# Fitting a nanobody to a DUF2147 domain-containing protein

A surface that mixes oily and charged side chains poses a problem: covering hydrocarbon is favorable, but stripping water from a charge is costly unless a partner replaces it. The site on this DUF2147 domain-containing protein is such a surface, with leucines and valines set among basic and acidic residues, mostly on strands.

Target sequence: MRVASATLVAVGILSSGGAWASPEKMTGTWSRGDGLAAVRINKCGAAICAVNTWVKDPSNGEKVGDRLVMNVSPKEDGKLSGTAFDPQRNLTYRIDISVADQSMKTRGCVLGGLLCKSVGWTKQ

Starting nanobody: QGQLVESGGGLVQPGGSLRLSCADAGDIFGDSLLAWYRQAPGKERELVARISAERITDYADFVKGRFTISRDNAKSTLYLQMNSLKPEDTAMYYCARLTLGYNPTDRYEYWGQGTRVTVSA

A model of the two together, with the target as the first chain:
């Protein structure tokens, strides 16, 4: 069985009371749609961090405590976009995120959008 | 097994055509980026063309419209249609599959063993 890491997505700023409700919806504990991992998402300084809280099979290199560091902002379409840094692999992804109360979808891409991975998440 | 197997190479005259195929018995093309590379004797391996899961294509400059990359995910097969072949296209042609993984050791390319293309009279 192959364990797939979560990838996440971004965009730029706001003022005008347009509210940060969408980024706050990311906070919490989320199960990855493949059933093989869960993460806790919280603010970490100016960024948003996802930290693995559970991994079904750590022998494949994914571990509890693994971090993903996201710098994302709301877009005009209501999604979040930006970058996600994976310190375990020293990789930076472009990431797009759609988040609702109980579900989230993330799409991370490298190589200028030629290699992407989409992941569904369910809130615990 | 997840092994890539190329076919369709051969000897062809200048101006001729060949269609290369690459099949994966593991049926794992999915979200992968697929590519053709080539290596002539004494030269470095170089990208020929690549195609994303969304079928966005990217070609090396030397292709100049002569080659077309395509993929059939239902058959787990990658193709390279090669037209207007020139002697400088003589090389071993390799299929490659690139995939995103979560583990530090998952970042890898799968390569086939290659199929030889010779363009000469």
């Amino acid at each position: 069985m192959r364990v797939a890491s979560a990838t996440l997505v971004a965009v730029g700023i706001l003022s005008s009371g347009g509210a940060w409700a969408s980024p706050e919806k990311m906070t919490g504990t989320w199960s990855r749609g493949d059933g093989l991992a869960a993460v806790r998402i919280n603010k970490c300084g100016a960024a948003i961090c996802a930290v693995n809280t559970w991994v079904k099979d750590p022998s494949n290199g994914e571990k509890v405590g693994d971090r993903l560091v996201m710098n994302v902002s709301p877009k005009e379409d209501g999604k979040l976009s930006g970058t996600a840094f994976d310190p375990q692999r020293n990789l930076t992804y472009r990431i797009d995120i759609s988040v609702a109360d109980q579900s989230m979808k993330t799409r991370g891409c490298v190589l200028g959008g030629l290699l992407c991975k989409s992941v569904g998440w369910t809130k615990q | 097994q997840g092994q890539l197997v190329e076919s369709g190479g051969g000897l062809v005259q200048p101006g001729g055509s060949l269609r290369l195929s690459c099949a994966d018995a593991g049926d794992i093309f999915g979200d992968s980026l697929l590519a053709w590379y080539r290596q002539a004797p004494g030269k470095e391996r170089e990208l020929v063309a690549r195609i994303s899961a969304e079928r966005i294509t990217d070609y090396a400059d030397f292709v100049k419209g002569r080659f077309t990359i395509s993929r059939d995910n239902a058959k787990s097969t990658l193709y390279l249609q090669m037209n207007s072949l020139k002697p400088e296209d003589t090389a071993m042609y390799y299929c490659a599959r690139l995939t995103l993984g979560y583990n530090p050791t998952d970042r890898y390319e799968y390569w086939g063993q290659g199929t030889r293309v010779t363009v000469s009279a």

All structures and outcomes here are computed, with no affinity measured. Numbering runs sequentially along each chain, not by an antibody scheme.

At the start, binder L33 in CDR1 and R50, S52 and I56 in CDR2 gather around target L114, while binder E54 pairs with target R107. In CDR3, L100 lies against target L115, C116 and K117. Each trial modifies the current lead, initially this design, and is compared with it.

## Trial 1: L33D + Y102R

What happens when charges replace a CDR1 leucine and a CDR3 tyrosine?

Prediction: The modelled interaction gets much weaker, and the start remains the current lead. L33 contacts target L114 and L115, and Y102 contacts target R32 and K117. The variant cannot be placed reliably; a carboxylate among leucines and an arginine among positive charges are both plausible liabilities.

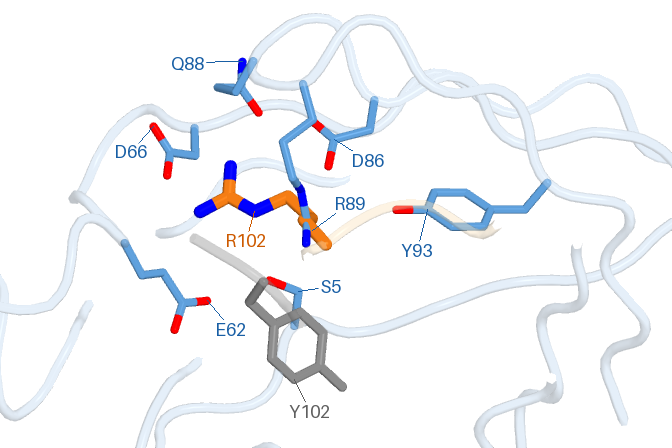
Y102R overlaid on the earlier pose near target D86, R89 and Y93, with the old side chain gray, the new one orange and target residues blue. Dashes in these pictures mark polar contacts in a single prediction; the text follows the consensus of the predictions, so the two can differ.

## Trial 2: D31E + T99E

How do glutamates fare at these CDR1 and CDR3 positions?

Prediction: Predicted binding is greatly improved, and both substitutions carry forward. D31 only grazes target L115 and C116, whereas E31 forms a salt bridge with target R107, rests against K117 and hydrogen-bonds to S118, including its backbone. Position 99 skims target L115 before and after. The pose also shifts, bringing binder T105 to target R89 and L91. The longer reach of E31 may help, though its effect is not isolated.

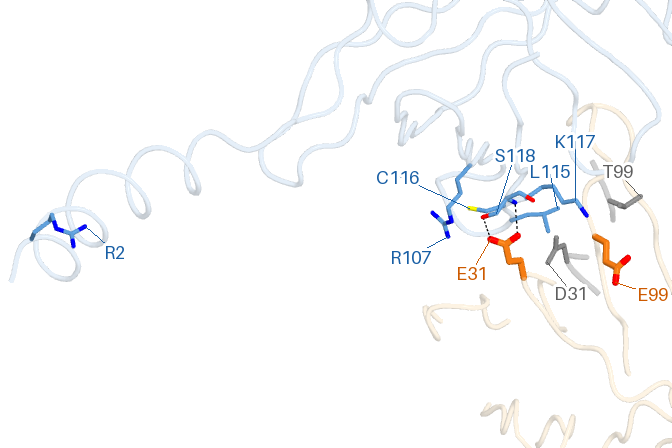
D31E + T99E with target R107 and L115 through S118.

## Trial 3: L100V + G101D

Does CDR3 suit a shorter hydrophobe followed by an acid?

Prediction: Modelled binding is sharply reduced, so the current lead stays. L100 spans target V110, L115, C116 and K117, while G101 just brushes K117. No dependable pose emerges for the variant. Valine may fall short of that patch, and aspartate may restrict a bend that glycine allows.

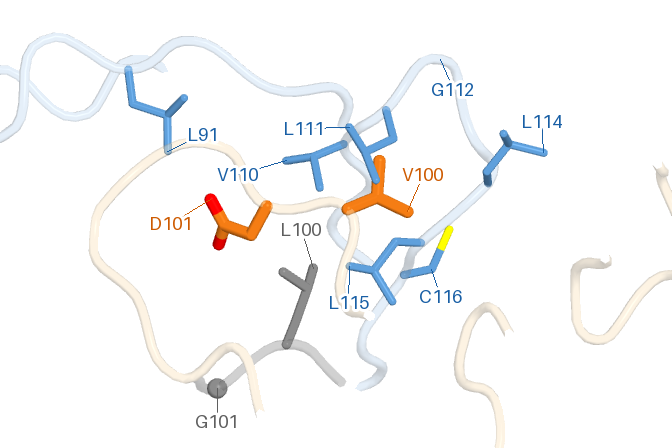
L100V + G101D overlaid on the earlier pose near target V110, L115 and C116.

## Trial 4: E31Y + L100E

What if CDR1 trades an acid for a ring while CDR3 gains an acid?

Prediction: The computed interaction is far weaker, and neither substitution is kept. With no trustworthy pose, the cause must be inferred: tyrosine cannot reproduce the salt bridge from E31 to target R107, and E100 would bring charge to target V110 and L115, where leucine sits.

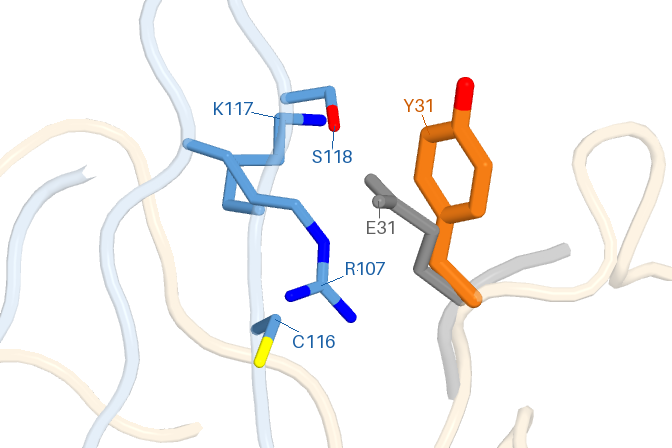
E31Y overlaid on the earlier pose near target R107, K117 and S118.

## Trial 5: S52V + E54R

How does CDR2 respond to a branched side chain and a reversed charge?

Prediction: A large reduction in predicted binding leaves the current lead in place. S52 touches target L114, and E54 pairs with target R107. The variant's placement is uncertain, but R54 could repel that arginine, and valine could crowd the leucine.

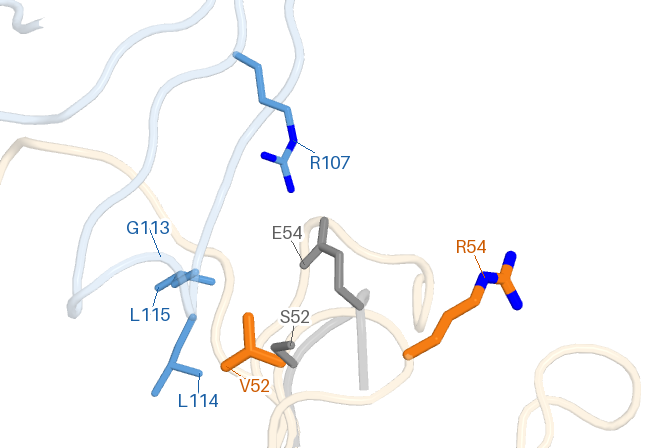
S52V + E54R overlaid on the earlier pose near target R107 and L114.

## Trial 6: L98Y + T105S

What follows from enlarging one CDR3 side chain and trimming another?

Prediction: The modelled interaction gets stronger, making this the current lead. Y98 settles against target L115, which L98 hardly reaches. S105 stays against target R89 but lacks threonine's hydrogen bond to it and contact with target L91. Better coverage of L115 may outweigh those losses.

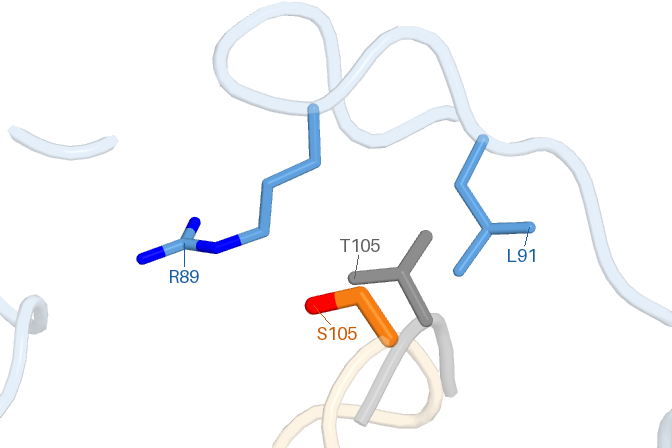
T105S near target R89 and L91, with the old binder overlaid on the new pose.

## Trial 7: S32Y + Y102H

What does a new ring in CDR1 do alongside a smaller ring in CDR3?

Prediction: Predicted binding is greatly reduced, and the pair is dropped. Binder position 32 has no lasting contact in either form. Y102 now lies against target R32, D34 and V119, of which H102 retains only R32. Binder R50 also leaves target L114, so lost packing in two places may explain the result.

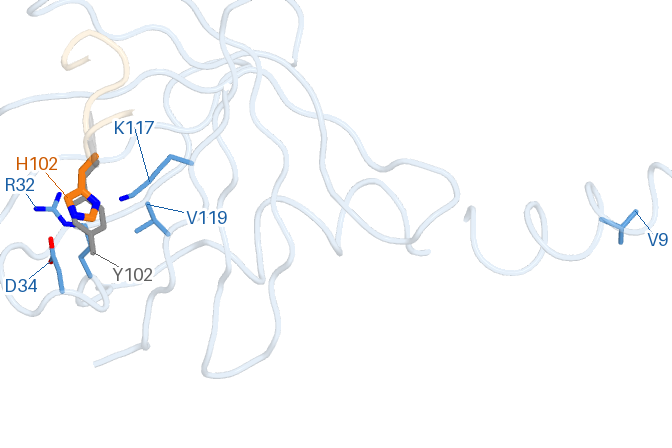
Y102H with target R32, D34 and V119.

## Trial 8: S52G + S105D

What if a CDR2 serine loses its side chain and a CDR3 serine becomes acidic?

Prediction: The current lead holds, as the modelled interaction gets weaker. G52 gives up most of serine's contact with target L114, and D105 touches target R89, as serine does, without forming a salt bridge. Elsewhere, binder R107 leaves target V110, while gains include a salt bridge from binder E54 to target R94. These mixed changes offer no clear cause.

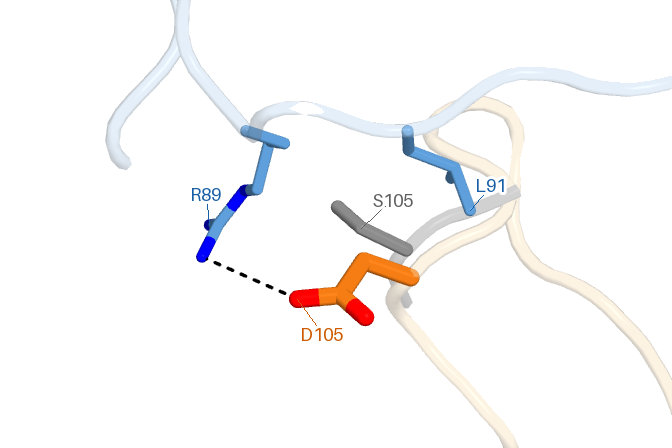
S105D with target R89 and L91.

## Trial 9: N103D + S105Y

How do an acid and a ring in CDR3 fare?

Prediction: Expected binding is reduced, and neither is retained. N103 simply touches target R89; D103 forms a salt bridge with it but also approaches target D86. Y105 keeps serine's contact with R89. Repulsion between the aspartates may cancel the benefit of the new pairing.

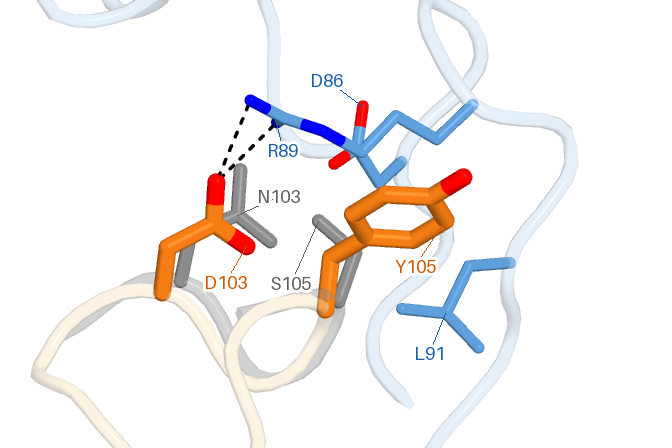
N103D + S105Y with target D86, R89 and L91.

## Trial 10: E31V + L33I

Do two beta-branched hydrophobes suit CDR1?

Prediction: The modelled interaction becomes much weaker, so the current lead stands. The variant has no reliable pose. Valine lacks the carboxylate that E31 offers target R107 and S118, and isoleucine may fit target L114 and L115 less well than leucine does.

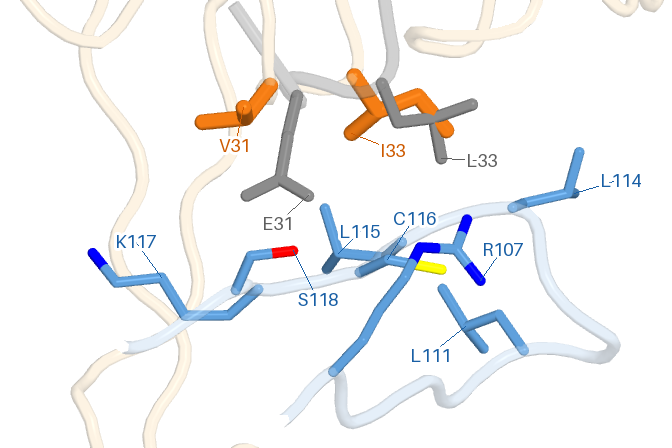
E31V + L33I with target R107, L114, L115 and S118.

## Trial 11: Y102M + R107S

What happens when CDR3 exchanges a ring for a flexible chain and sheds an arginine?

Prediction: Predicted binding is improved, and both substitutions join the current lead. M102 preserves tyrosine's contacts with target R32, D34 and V119. Binder S107 gives up arginine's contact with target V110, and binder N103 leaves target R89. In exchange, binder P104 meets target G108, S105 hydrogen-bonds to target D86, and D106 forms a salt bridge with target R89. The gain may come from the loop settling differently.

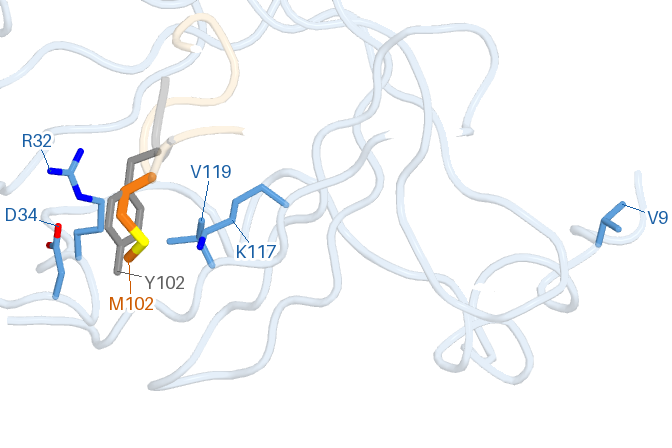
Y102M with target R32, D34 and V119.

## Trial 12: E31D + S105T

How do the starting residues at these positions behave in the new setting?

Prediction: Computed binding is greatly reduced, and the current lead is kept. D31 retains the hydrogen bonds to target S118 and makes a salt bridge with target R107 that E31 now lacks, but no longer packs against K117 or S118. T105 loses the hydrogen bond to target D86. Binder D106 also parts from target R89, and binder L33 from target L115. These scattered losses may outweigh the new contacts.

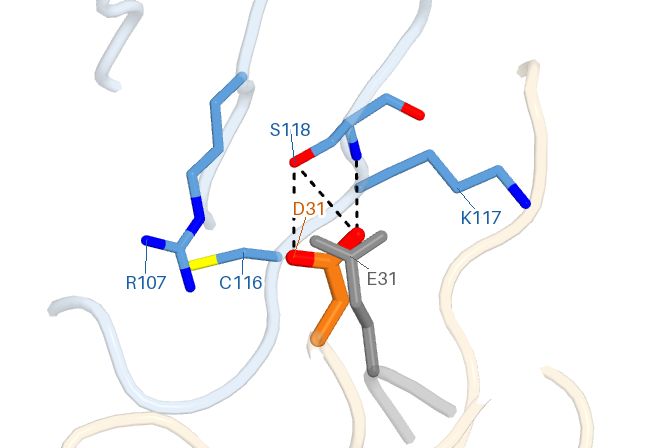
E31D with target R107, C116, K117 and S118.

## Trial 13: E31R + D106S

What if a CDR1 acid turns basic and a CDR3 acid turns neutral?

Prediction: The result is a far weaker modelled interaction, and the pair is set aside. R31 loses glutamate's hydrogen bonds to target S118 and sits near the positive target K117. S106 has no stable contact to replace the salt bridge with target R89. Both probably worsen the charge match.

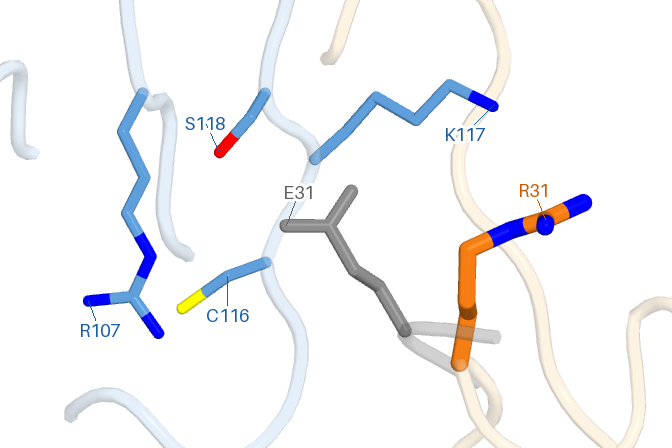
E31R with target R107, K117 and S118.

## Trial 14: S105T + D106E

Does an extra carbon on each of two CDR3 neighbors matter?

Prediction: Predicted binding is reduced, leaving the current lead as it is. T105 keeps the hydrogen bond to target D86, adds one to R89, and reaches L91 and Y93. However, E106 only skims target N60 and R89, losing aspartate's salt bridge, and binder P104 leaves target G108. Threonine's added contacts apparently do not compensate.

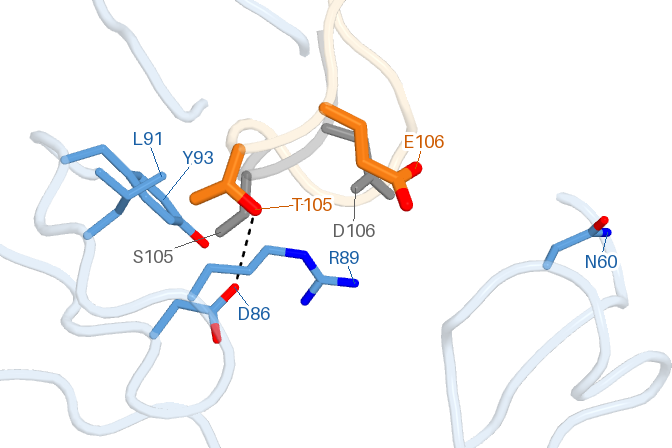
S105T + D106E with target N60, D86, R89, L91 and Y93.

## Trial 15: R50I + S105D

What comes of a hydrophobe in CDR2 combined with another acid in CDR3?

Prediction: The computed interaction gets much weaker, and neither carries forward. R50 lies against target L114, and S105 hydrogen-bonds to target D86. The variant yields no convincing pose, but D105 could repel D86, and isoleucine may lack arginine's reach.

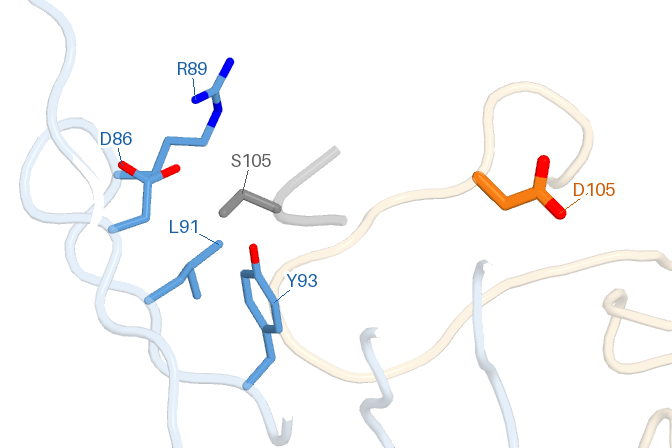
S105D overlaid on the earlier pose near target D86 and R89.

## Trial 16: L33Y + S52T

How do larger side chains fare at these CDR1 and CDR2 positions?

Prediction: Modelled binding is heavily reduced, so the current lead remains. L33 and S52 both touch target L114, and L33 also meets target L115. Added bulk may overcrowd this cluster, although the variant's pose is too uncertain to show it.

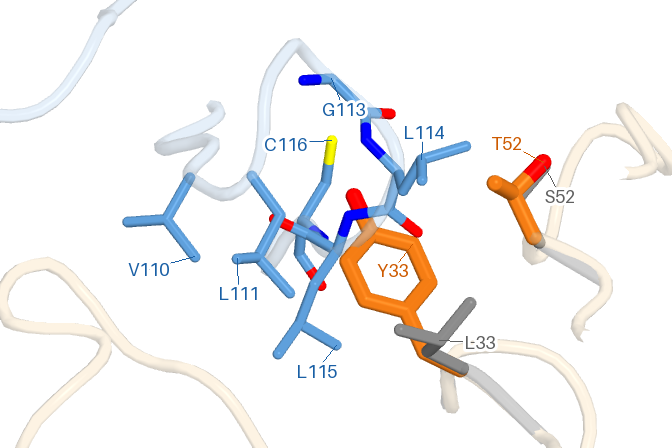
L33Y + S52T overlaid on the earlier pose near target L114 and L115.

## What this target wants from a binder

The best design comes from trial 11 and carries D31E + L98Y + T99E + Y102M + T105S + R107S. Its interface is modelled with confidence, and its predicted binding is greatly improved over the start.

Final sequence: QGQLVESGGGLVQPGGSLRLSCADAGDIFGESLLAWYRQAPGKERELVARISAERITDYADFVKGRFTISRDNAKSTLYLQMNSLKPEDTAMYYCARYELGMNPSDSYEYWGQGTRVTVSA

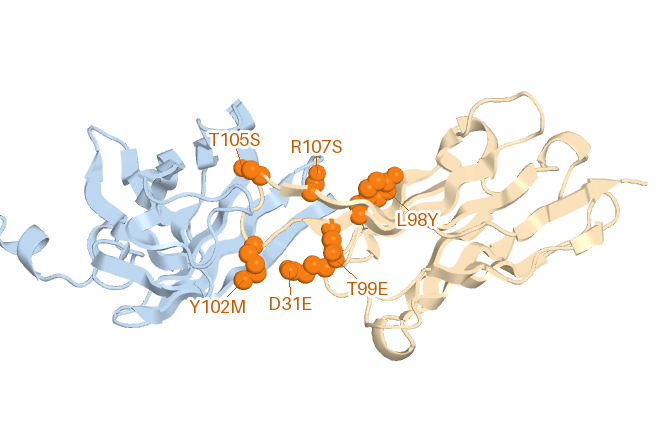
The final complex, with the target pale blue, the binder pale orange and side chains that differ from the start as orange spheres.

Because substitutions come in pairs, preferences at single positions are inferences. Over target V110, L114 and L115, the predictions favor leucines at binder positions 33 and 100, with R50, a small S52 and I56 surrounding target L114. They favor methionine at binder 102, tested together with S107, across target R32, D34 and V119, and retain binder P104 against target Y93 and G108.

For the polar residues, they favor well-placed partners: binder E31 for target S118, E54 for target R107, S105 for target D86 and D106 for target R89. Length appears to matter as well as charge, with glutamate preferred at 31 and aspartate at 106.

The predictions disfavor acids in place of the two leucines, arginine at binder 31, 54 or 102, extra bulk around target L114, and acids at binder 103 or 105, close to target D86.